# Residue replacements in a minibinder designed against an ABM domain-containing protein

Target, an ABM domain-containing protein: MIYEIALLPIHPTHVDTFTHAFAEVAPLLSRAKGHVSHVLAQGIESPHQFNLIVQWQTLEDHAPGFEASEDHQVFMAHLTPYFSEEPTVYHVQGGAFETHAPTSPGGARLDDNRPTP

Starting binder: NMTKEEQIRRVRRFIRPSYEILADFERELAEARASGDTKEARRVERVIARAQRGLAFLERKLRRIIAN

Structure prediction before any mutation:
């Protein structure tokens, strides 16, 4: 599995508008051939630095596949005005994240009113 | 399937923020030039050029939609 890591430096006064713009164009990314999942993650140490992390089935699905598409042209045209510097993009190879269901805290018994099916 | 009118509204919704951001960068460029900060001025000029290219692409797309 391939992960695209895109480091997106965003103009500090336009962070909120950027997240709305990303949400508007995210379907163009989500519908791309080979897209598995993605997250737009805000930097904690630098709150106007964003990480777009995308899982692709293959490297070729992202580059040249998505990058050559009209959807990518539209996607980038919406987002590039927000970049305060040139983004850094690179790829890593790895497995899926291991997930564990959190243990629920014990609940107080409130009422034994169960819904019927 | 989006209608022509819906396509126009969607593209215009994406264009509007680009004009606002570009105006902010133009103000930053003017400030950098007034302070003599040539390194910052060059950085902002590159940012403006990139934003203008994205906006030009969107405006070309809008013209194509309207013409069809």
């Amino acid at each position: 599995m391939i992960y695209e890591i895109a480091l997106l430096p965003i103009h500090p006064t336009h962070v909120d508008t950027f997240t709305h713009a990303f949400a508007e164009v995210a379907p163009l990314l989500s519908r791309a051939k080979g897209h598995v999942s993605h997250v737009l993650a805000q930097g904690i140490e630098s709150p106007h630095q964003f990480n777009l992390i995308v899982q692709w089935q293959t490297l070729e699905d992202h580059a040249p596949g998505f990058e050559a598409s009209e959807d990518h042209q539209v996607f980038m045209a919406h987002l590039t005005p927000y970049f305060s510097e040139e983004p850094t993009v690179y790829h890593v190879q790895g497995g899926a994240f291991e997930t564990h269901a959190p243990t629920s805290p014990g609940g107080a018994r409130l009422d034994d009113n169960r819904p019927t099916p | 399937n989006m209608t022509k009118e819906e396509q126009i509204r969607r593209v215009r919704r994406f264009i509007r923020p680009s004009y606002e951001i570009l105006a902010d960068f133009e103000r930053e460029l003017a400030e950098a030039r007034a302070s003599g900060d040539t390194k910052e001025a060059r950085r902002v000029e590159r940012v403006i050029a990139r934003a203008q290219r994205g906006l030009a692409f969107l405006e070309r797309k809008l013209r194509r939609i309207i013409a069809n």

All structures and binding effects described here were predicted by computation, and none was measured in an experiment.

Variant 1. With Phe14Gln/Asp24Gln/Ala51Leu, the binder was less likely to bind than the starting design, by the model. In the starting design, Phe14 in helix 1 lay against target Glu24, Val25 and His78, and Asp24 formed a hydrogen bond with target His14. Ala51, in helix 2, rested on target Pro81. The variant could not be placed reliably on the target. Exchanging a phenyl ring for a polar amide may have removed useful packing, but the three replacements could not be separated. The starting design remained the running best.

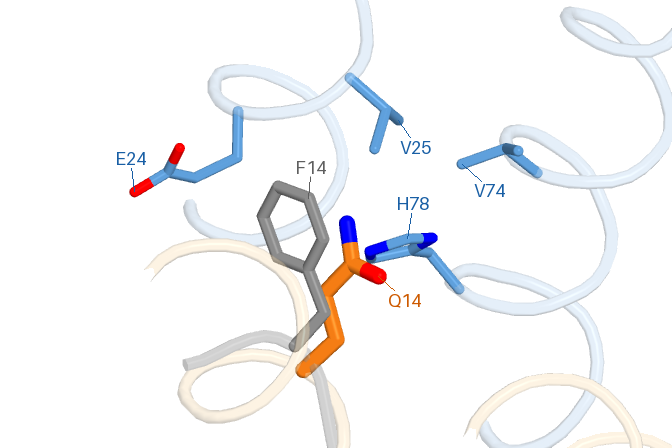
Phe14Gln overlaid on the earlier design's pose near target Glu24, Val25, Val74 and His78, with the old side chain in gray, the new one in orange and target residues in blue. These views use one predicted model apiece and draw its polar contacts as dashes; the description keeps to bonds found in a majority of the models.

Variant 2. Phe14Tyr left predicted affinity essentially unchanged. Tyrosine kept the packing on target Glu24, Val25 and His78, reached Val74, and hydrogen-bonded to His78 through its backbone. In helix 2, binder Leu58 and Lys61 gained contacts with target Val74 and Glu70, while binder Phe57 lost target Ala77. The site appeared to accept either aromatic ring, with no net benefit from the hydroxyl, and Phe14 was retained.

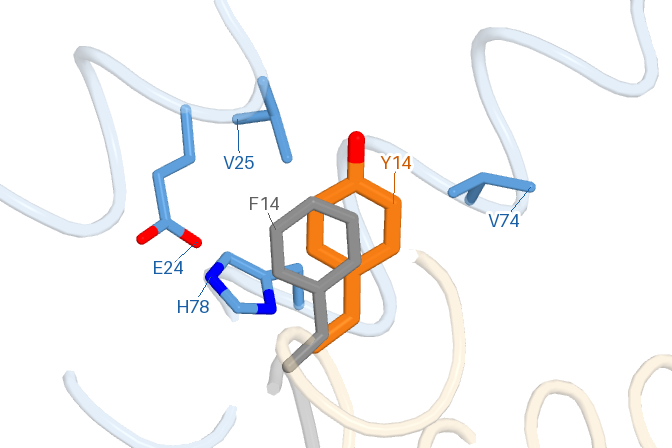
Phe14Tyr beside target Glu24, Val25, Val74 and His78.

Variant 3. The predicted effect of Glu28Gln/Arg43Glu was negative. Binder Glu28 had hydrogen-bonded to target His11, and Arg43 in helix 2 had bonded to the backbone of target Ser84 while lying along Glu85. No dependable bound structure emerged. Glutamate cannot donate a hydrogen bond as arginine does, and it would bring negative charge toward target Glu85 and Glu86. This was a plausible cause, although Gln28 may also have contributed. Neither replacement was kept.

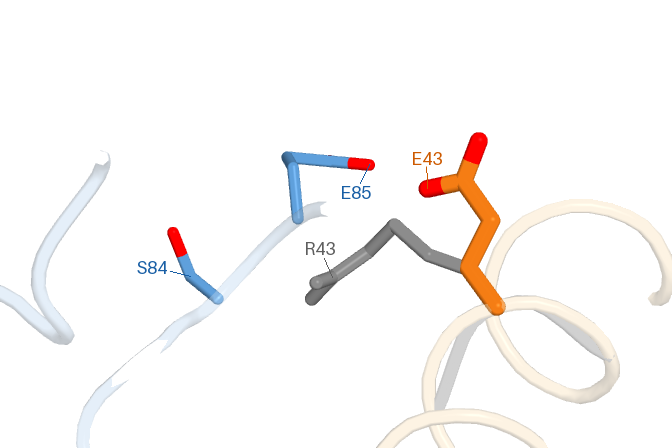
Arg43Glu overlaid on the earlier design's pose, with target Ser84 and Glu85.

Variant 4. Gly54Ala was strongly favored by the calculation. Glycine, in helix 2, had only grazed target Ala77 and Thr80, whereas the new methyl group packed against both and against Pro81. Binder Arg50 shifted its packing from target Thr80 to Glu86. Alanine probably filled a small gap between the binder and target helices, and its greater helix propensity may have helped as well. This variant became the running best.

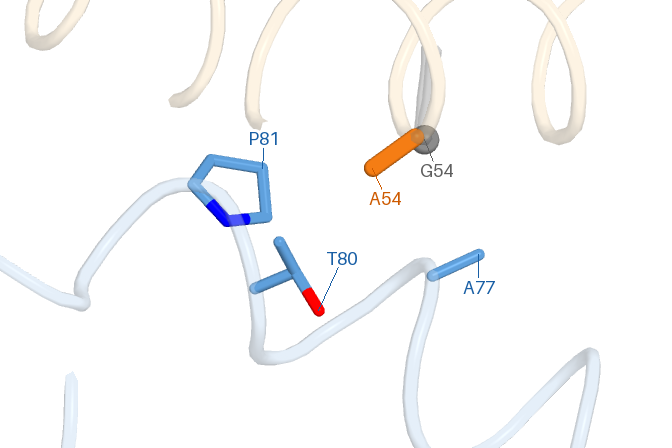
Gly54Ala with target Ala77, Thr80 and Pro81.

Variant 5. For Arg10His/Ile21Tyr/Ala51Ser, predicted affinity was much lower than for the running best. Binder Arg10 had made a salt bridge and a backbone hydrogen bond with target Glu24. Ile21, in helix 1, had sat against target His14, Pro81 and Tyr82, with binder Ala51 also on Pro81. The model found no convincing arrangement for the new complex. A bulky ring and a polar serine may have disturbed the packing around Pro81, but no single replacement could be blamed, and all were discarded.

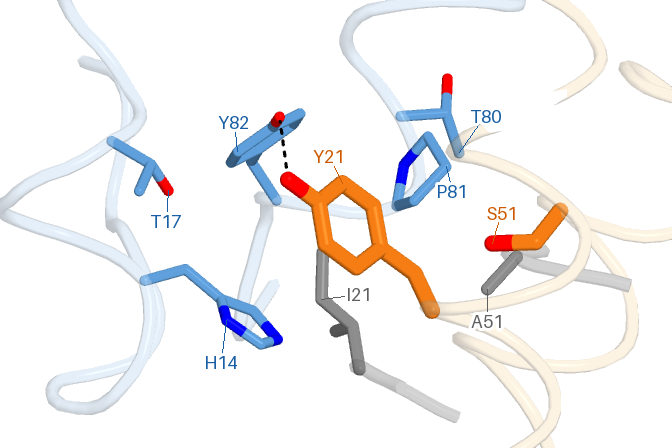
Ile21Tyr/Ala51Ser with target His14, Thr17, Thr80, Pro81 and Tyr82.

Variant 6. Ile21Arg made the design far less likely to bind, by the model. The contacts of isoleucine with target His14, Pro81 and Tyr82 gave way to a complex whose geometry was uncertain. A long, charged side chain was presumably a poor fit among these rings. Together with variant 5, this suggested that the site suited a compact hydrophobic residue, so Ile21 stayed.

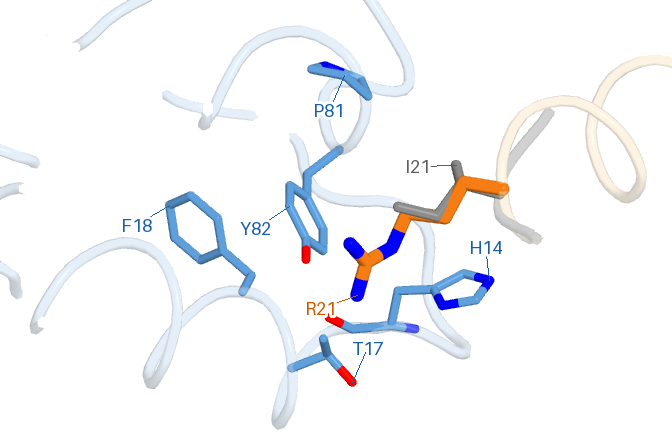
Ile21Arg overlaid on the earlier design's pose, among target His14, Thr17, Phe18, Pro81 and Tyr82.

Variant 7. Phe14Met/Phe25Tyr/Ala51Ile had a positive predicted effect. Met14 packed on target Val74 and His78, giving up the contacts of phenylalanine with Ala21, Glu24 and Val25. Tyr25, in helix 1, stayed on target His11 but left Ser84, and Ile51 stayed on Pro81. Binder Arg50 gained packing on target Thr80 and a hydrogen bond to the Phe83 backbone, and Lys61 paired with target Glu70. Binder Arg10 and Arg13, however, lost their bonds to target Glu24. The gains along helix 2 may have outweighed these losses, although the share of each replacement was unknown. All three entered the running best.

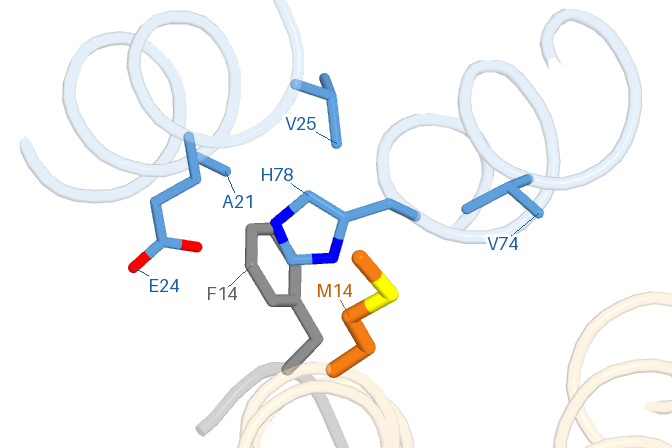
Phe14Met with target Ala21, Glu24, Val25, Val74 and His78.

Variant 8. The calculation neither favored nor disfavored Pro17Lys. At this helix 1 position, lysine, like proline, made only marginal contact with target Tyr82. Binder Arg13 recovered its salt bridge to target Glu24, while Ser18 lost its packing on target Pro81. These changes may have offset each other, and the replacement was not adopted at this step.

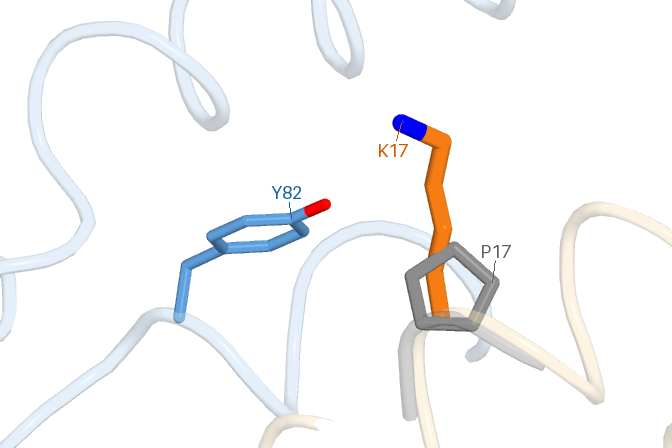
Pro17Lys beside target Tyr82.

Variant 9. Ile51Asp lowered predicted affinity. Aspartate still touched target Pro81, but it placed a carboxylate against a nonpolar ring that could not compensate for lost hydration. This mismatch probably accounted for the result. Binder Ser18 and Arg43 also lost packing on target Pro81 and Glu85, respectively, although the salt bridge from Arg13 to target Glu24 returned. Ile51 was retained.

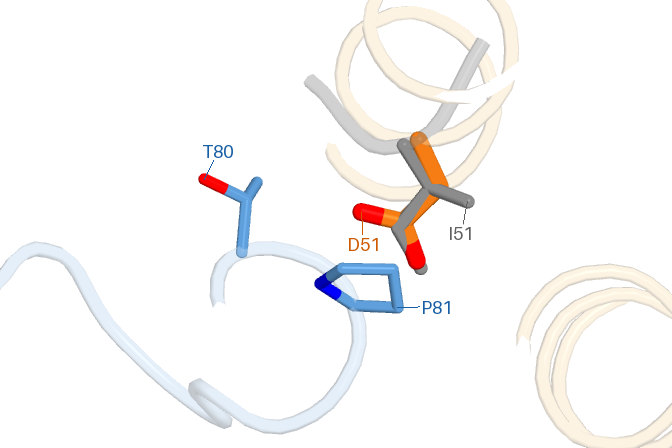
Ile51Asp with target Thr80 and Pro81.

Variant 10. With Val47Ala, the predicted effect was negligible. Valine, in helix 2, had only brushed target Phe83 and Ser84, and alanine remained in faint contact with Phe83. Binder Arg13, Arg50 and Ala54 picked up contacts with target Glu24, Glu85 and Pro81, respectively, without a clear overall gain. Position 47 appeared to be peripheral, and the running best was unchanged.

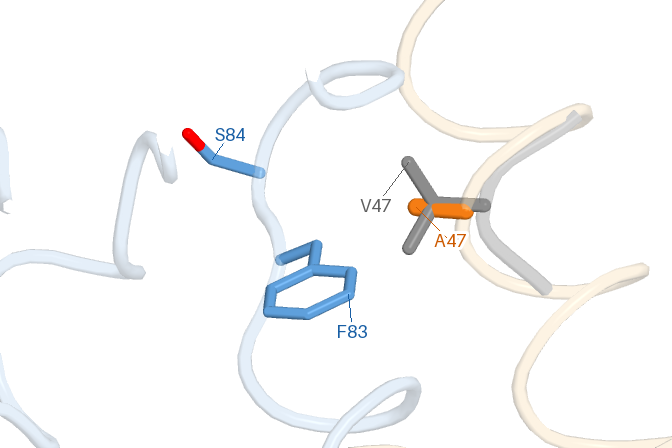
Val47Ala near target Phe83 and Ser84.

Variant 11. Arg10Gln/Met14Phe/Pro17Lys was more likely to bind than the running best, by the model. The restored Phe14 covered target Glu24 and Val25 as well as Val74 and His78. Lys17 now packed on target Tyr82, and Gln10 only skimmed Glu24, replacing an arginine with no persistent contact. As in variant 8, binder Arg13 regained target Glu24 and Ser18 lost target Pro81. Because Pro17Lys alone had been neutral, the broader reach of phenylalanine was a reasonable explanation, though it was not isolated. The three replacements were carried forward.

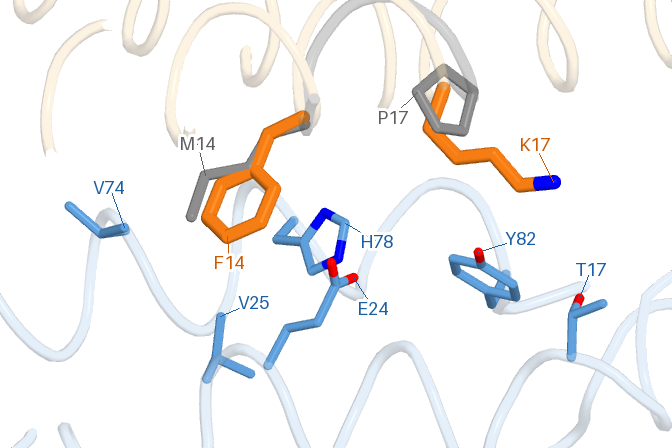
Met14Phe/Pro17Lys with target Thr17, Glu24, Val25, Val74, His78 and Tyr82.

Variant 12. The calculation strongly disfavored Lys17Val/Arg50Phe/Lys61Arg. Val17 preserved the contact with target Tyr82. Arg50 had packed on target Thr80, hydrogen-bonded to the Phe83 backbone and formed a salt bridge with Glu86, whereas Phe50 merely lay against Glu86. Arg61 kept target Val74 but lacked the salt bridge to Glu70, and binder Phe14 lost target Val25 and Val74. Removing a charged hydrogen-bond donor from beside the acidic loop was a likely contributor, but the effects were confounded. The variant was set aside.

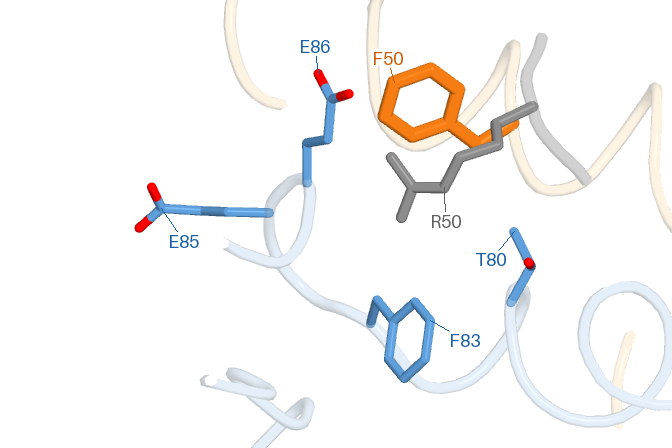
Arg50Phe with target Thr80, Phe83, Glu85 and Glu86.

Variant 13. Predicted affinity was higher with Val11Leu/Ala23Pro. Neither helix 1 position made lasting contact with the target before or after replacement, so direct contacts did not explain the result. Elsewhere, binder Lys17 gained packing on target His78, and Tyr25 gained packing on target Ser84 and a hydrogen bond to the Pro81 backbone. Binder Glu28 lost its packing on target His11. Proline tends to bend a helix and might have repositioned these side chains, but this remained conjecture. Both replacements joined the running best.

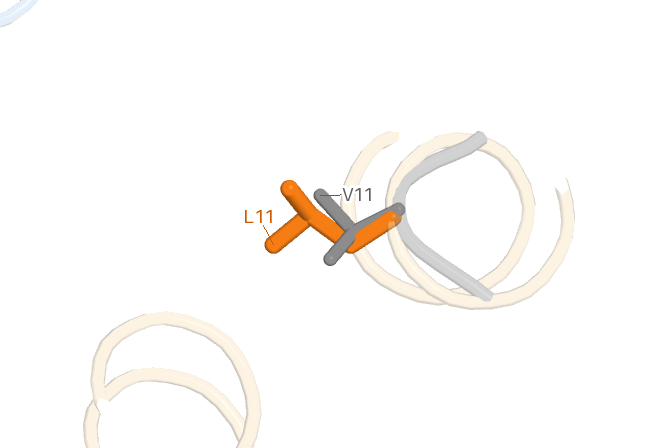
Val11Leu, with no target residue close enough to be drawn.

Variant 14. Arg13His/Tyr25Ile/Ile51Trp was disfavored by the calculation. His13 exchanged the salt bridge to target Glu24 for a hydrogen bond and packing. Tyr25 had packed on target His11 and Ser84 and bonded to the backbone of Pro81 and Phe83, whereas Ile25 made no stable contact. Trp51 remained on target Pro81. Helix 2 gained some packing, but binder Arg50 lost its hydrogen bonds to target Thr80, and Lys17 left target Tyr82. The shorter Ile25, with no hydroxyl, may have accounted for part of the decline. None of the replacements was kept.

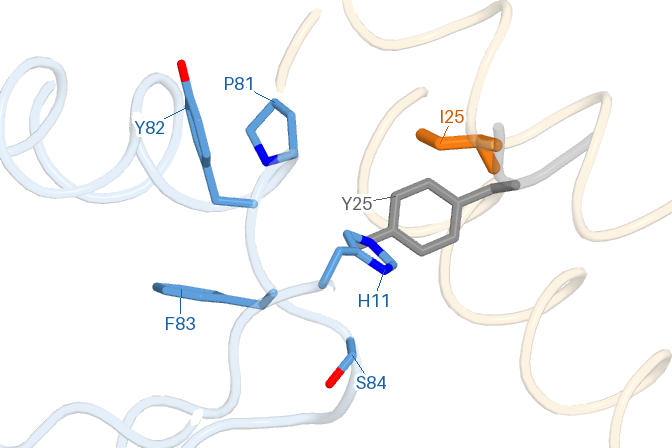
Tyr25Ile with target His11, Pro81, Tyr82, Phe83 and Ser84.

Variant 15. For Arg13Asn/Tyr25Met/Arg43Leu, the predicted effect was strongly negative. Asn13 hydrogen-bonded to target Glu24, and binder Lys17 took over the salt bridge while leaving target Tyr82. Met25 kept only target His11. Leu43 made neither of the contacts that arginine had made with target Ser84 and Glu85, and binder Arg50 again lost its bonds to target Thr80. The combined loss of hydrogen bonds along target residues 80 to 84 probably mattered, and the running best stood.

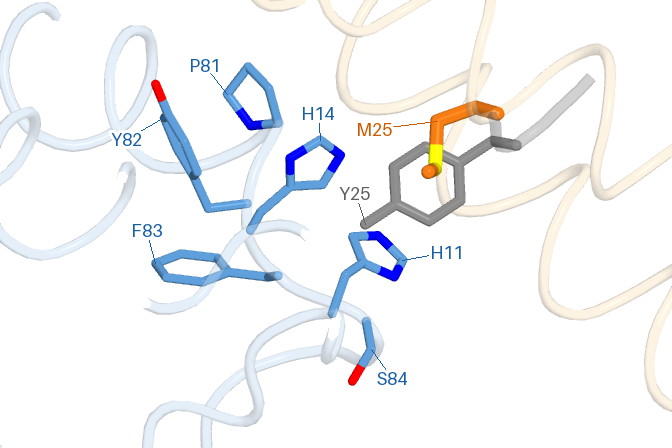
Tyr25Met with target His11, His14, Pro81, Tyr82, Phe83 and Ser84.

Variant 16. By the model, Phe14His/Ala54Val/Phe57Met was much less likely to bind. His14 packed on target Ala21 and His78 and hydrogen-bonded to Glu24, but lost Val25 and Val74. Val54 touched target Thr80 as well as Ala77. Phe57 had spanned target Glu70, Gln73, Val74 and Ala77, of which Met57 retained only Gln73. Binder Lys17 also lost target His78 and Tyr82. Reduced aromatic packing was a plausible cause, and valine may have been too bulky at position 54, but these effects were not separated. The variant was dropped.

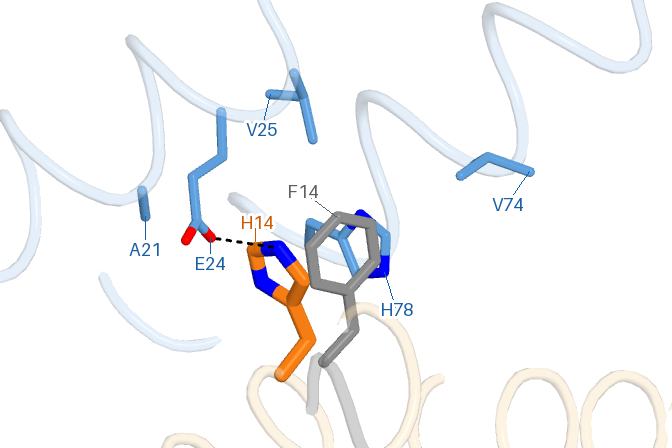
Phe14His with target Ala21, Glu24, Val25, Val74 and His78.

Variant 17. Phe14Leu gave a much lower predicted affinity. Leucine kept target His78 but lost Glu24, Val25 and Val74. Binder Lys17 also lost target His78, and Arg50 lost its bond to the target Thr80 backbone. Hydrophobicity alone appeared insufficient here. Reach may have mattered, since phenylalanine, tyrosine and the tolerated methionine could all extend to Val74, whereas leucine and histidine did not. Phe14 was retained.

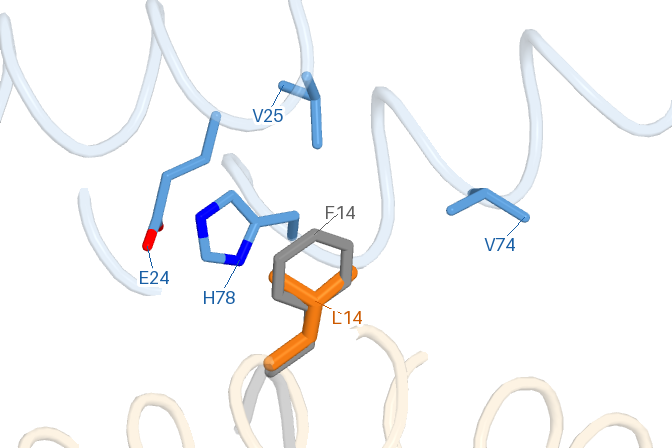
Phe14Leu with target Glu24, Val25, Val74 and His78.

The best design overall was variant 13, which carried Arg10Gln/Val11Leu/Pro17Lys/Ala23Pro/Phe25Tyr/Ala51Ile/Gly54Ala relative to the start. Its interface was modelled with confidence, and its predicted affinity was much higher than that of the starting design.

Final binder: NMTKEEQIRQLRRFIRKSYEILPDYERELAEARASGDTKEARRVERVIARIQRALAFLERKLRRIIAN

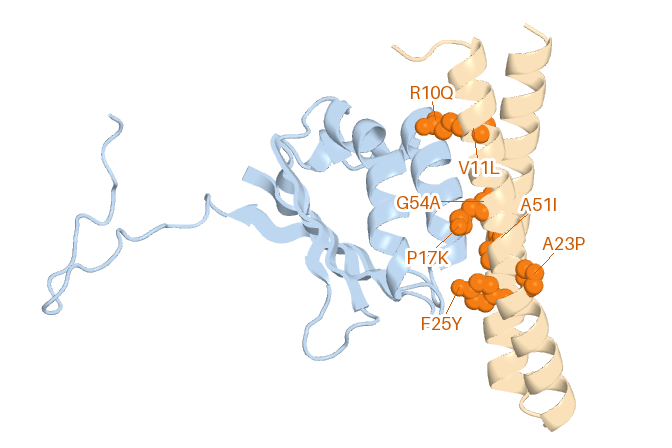
The whole final complex, with the target in pale blue, the binder in pale orange and the side chains that differ from the start as orange spheres.

The predictions favored a binder with closely fitted nonpolar side chains on the target's helical surface. Single replacements gave the clearest support: an aromatic ring at binder position 14 across target Glu24, Val25, Val74 and His78; isoleucine at 21 against target His14, Pro81 and Tyr82; alanine rather than glycine at 54 facing target Ala77; and a nonpolar residue at 51 on target Pro81. Phe57 extended this packing along target Glu70 to Ala77, although it was tested only in combination.

Around this core, the favored designs presented hydrogen-bond donors and positive charge, mostly supported by combined replacements. Binder Tyr25, Arg43 and Arg50 bonded to the target backbone between Thr80 and Ser84. Binder Arg13, Arg50 and Lys61 paired with target Glu24, Glu86 and Glu70, respectively, with Arg64 also reaching Glu70, while binder Asp24 and Glu28 hydrogen-bonded to target His14 and His11. Binder positions 17 and 47 tolerated the single replacements tried. The calculations argued against arginine at 21, aspartate at 51 and leucine at 14, and, less directly, against removing the tyrosine and arginines that held the target's acidic loop.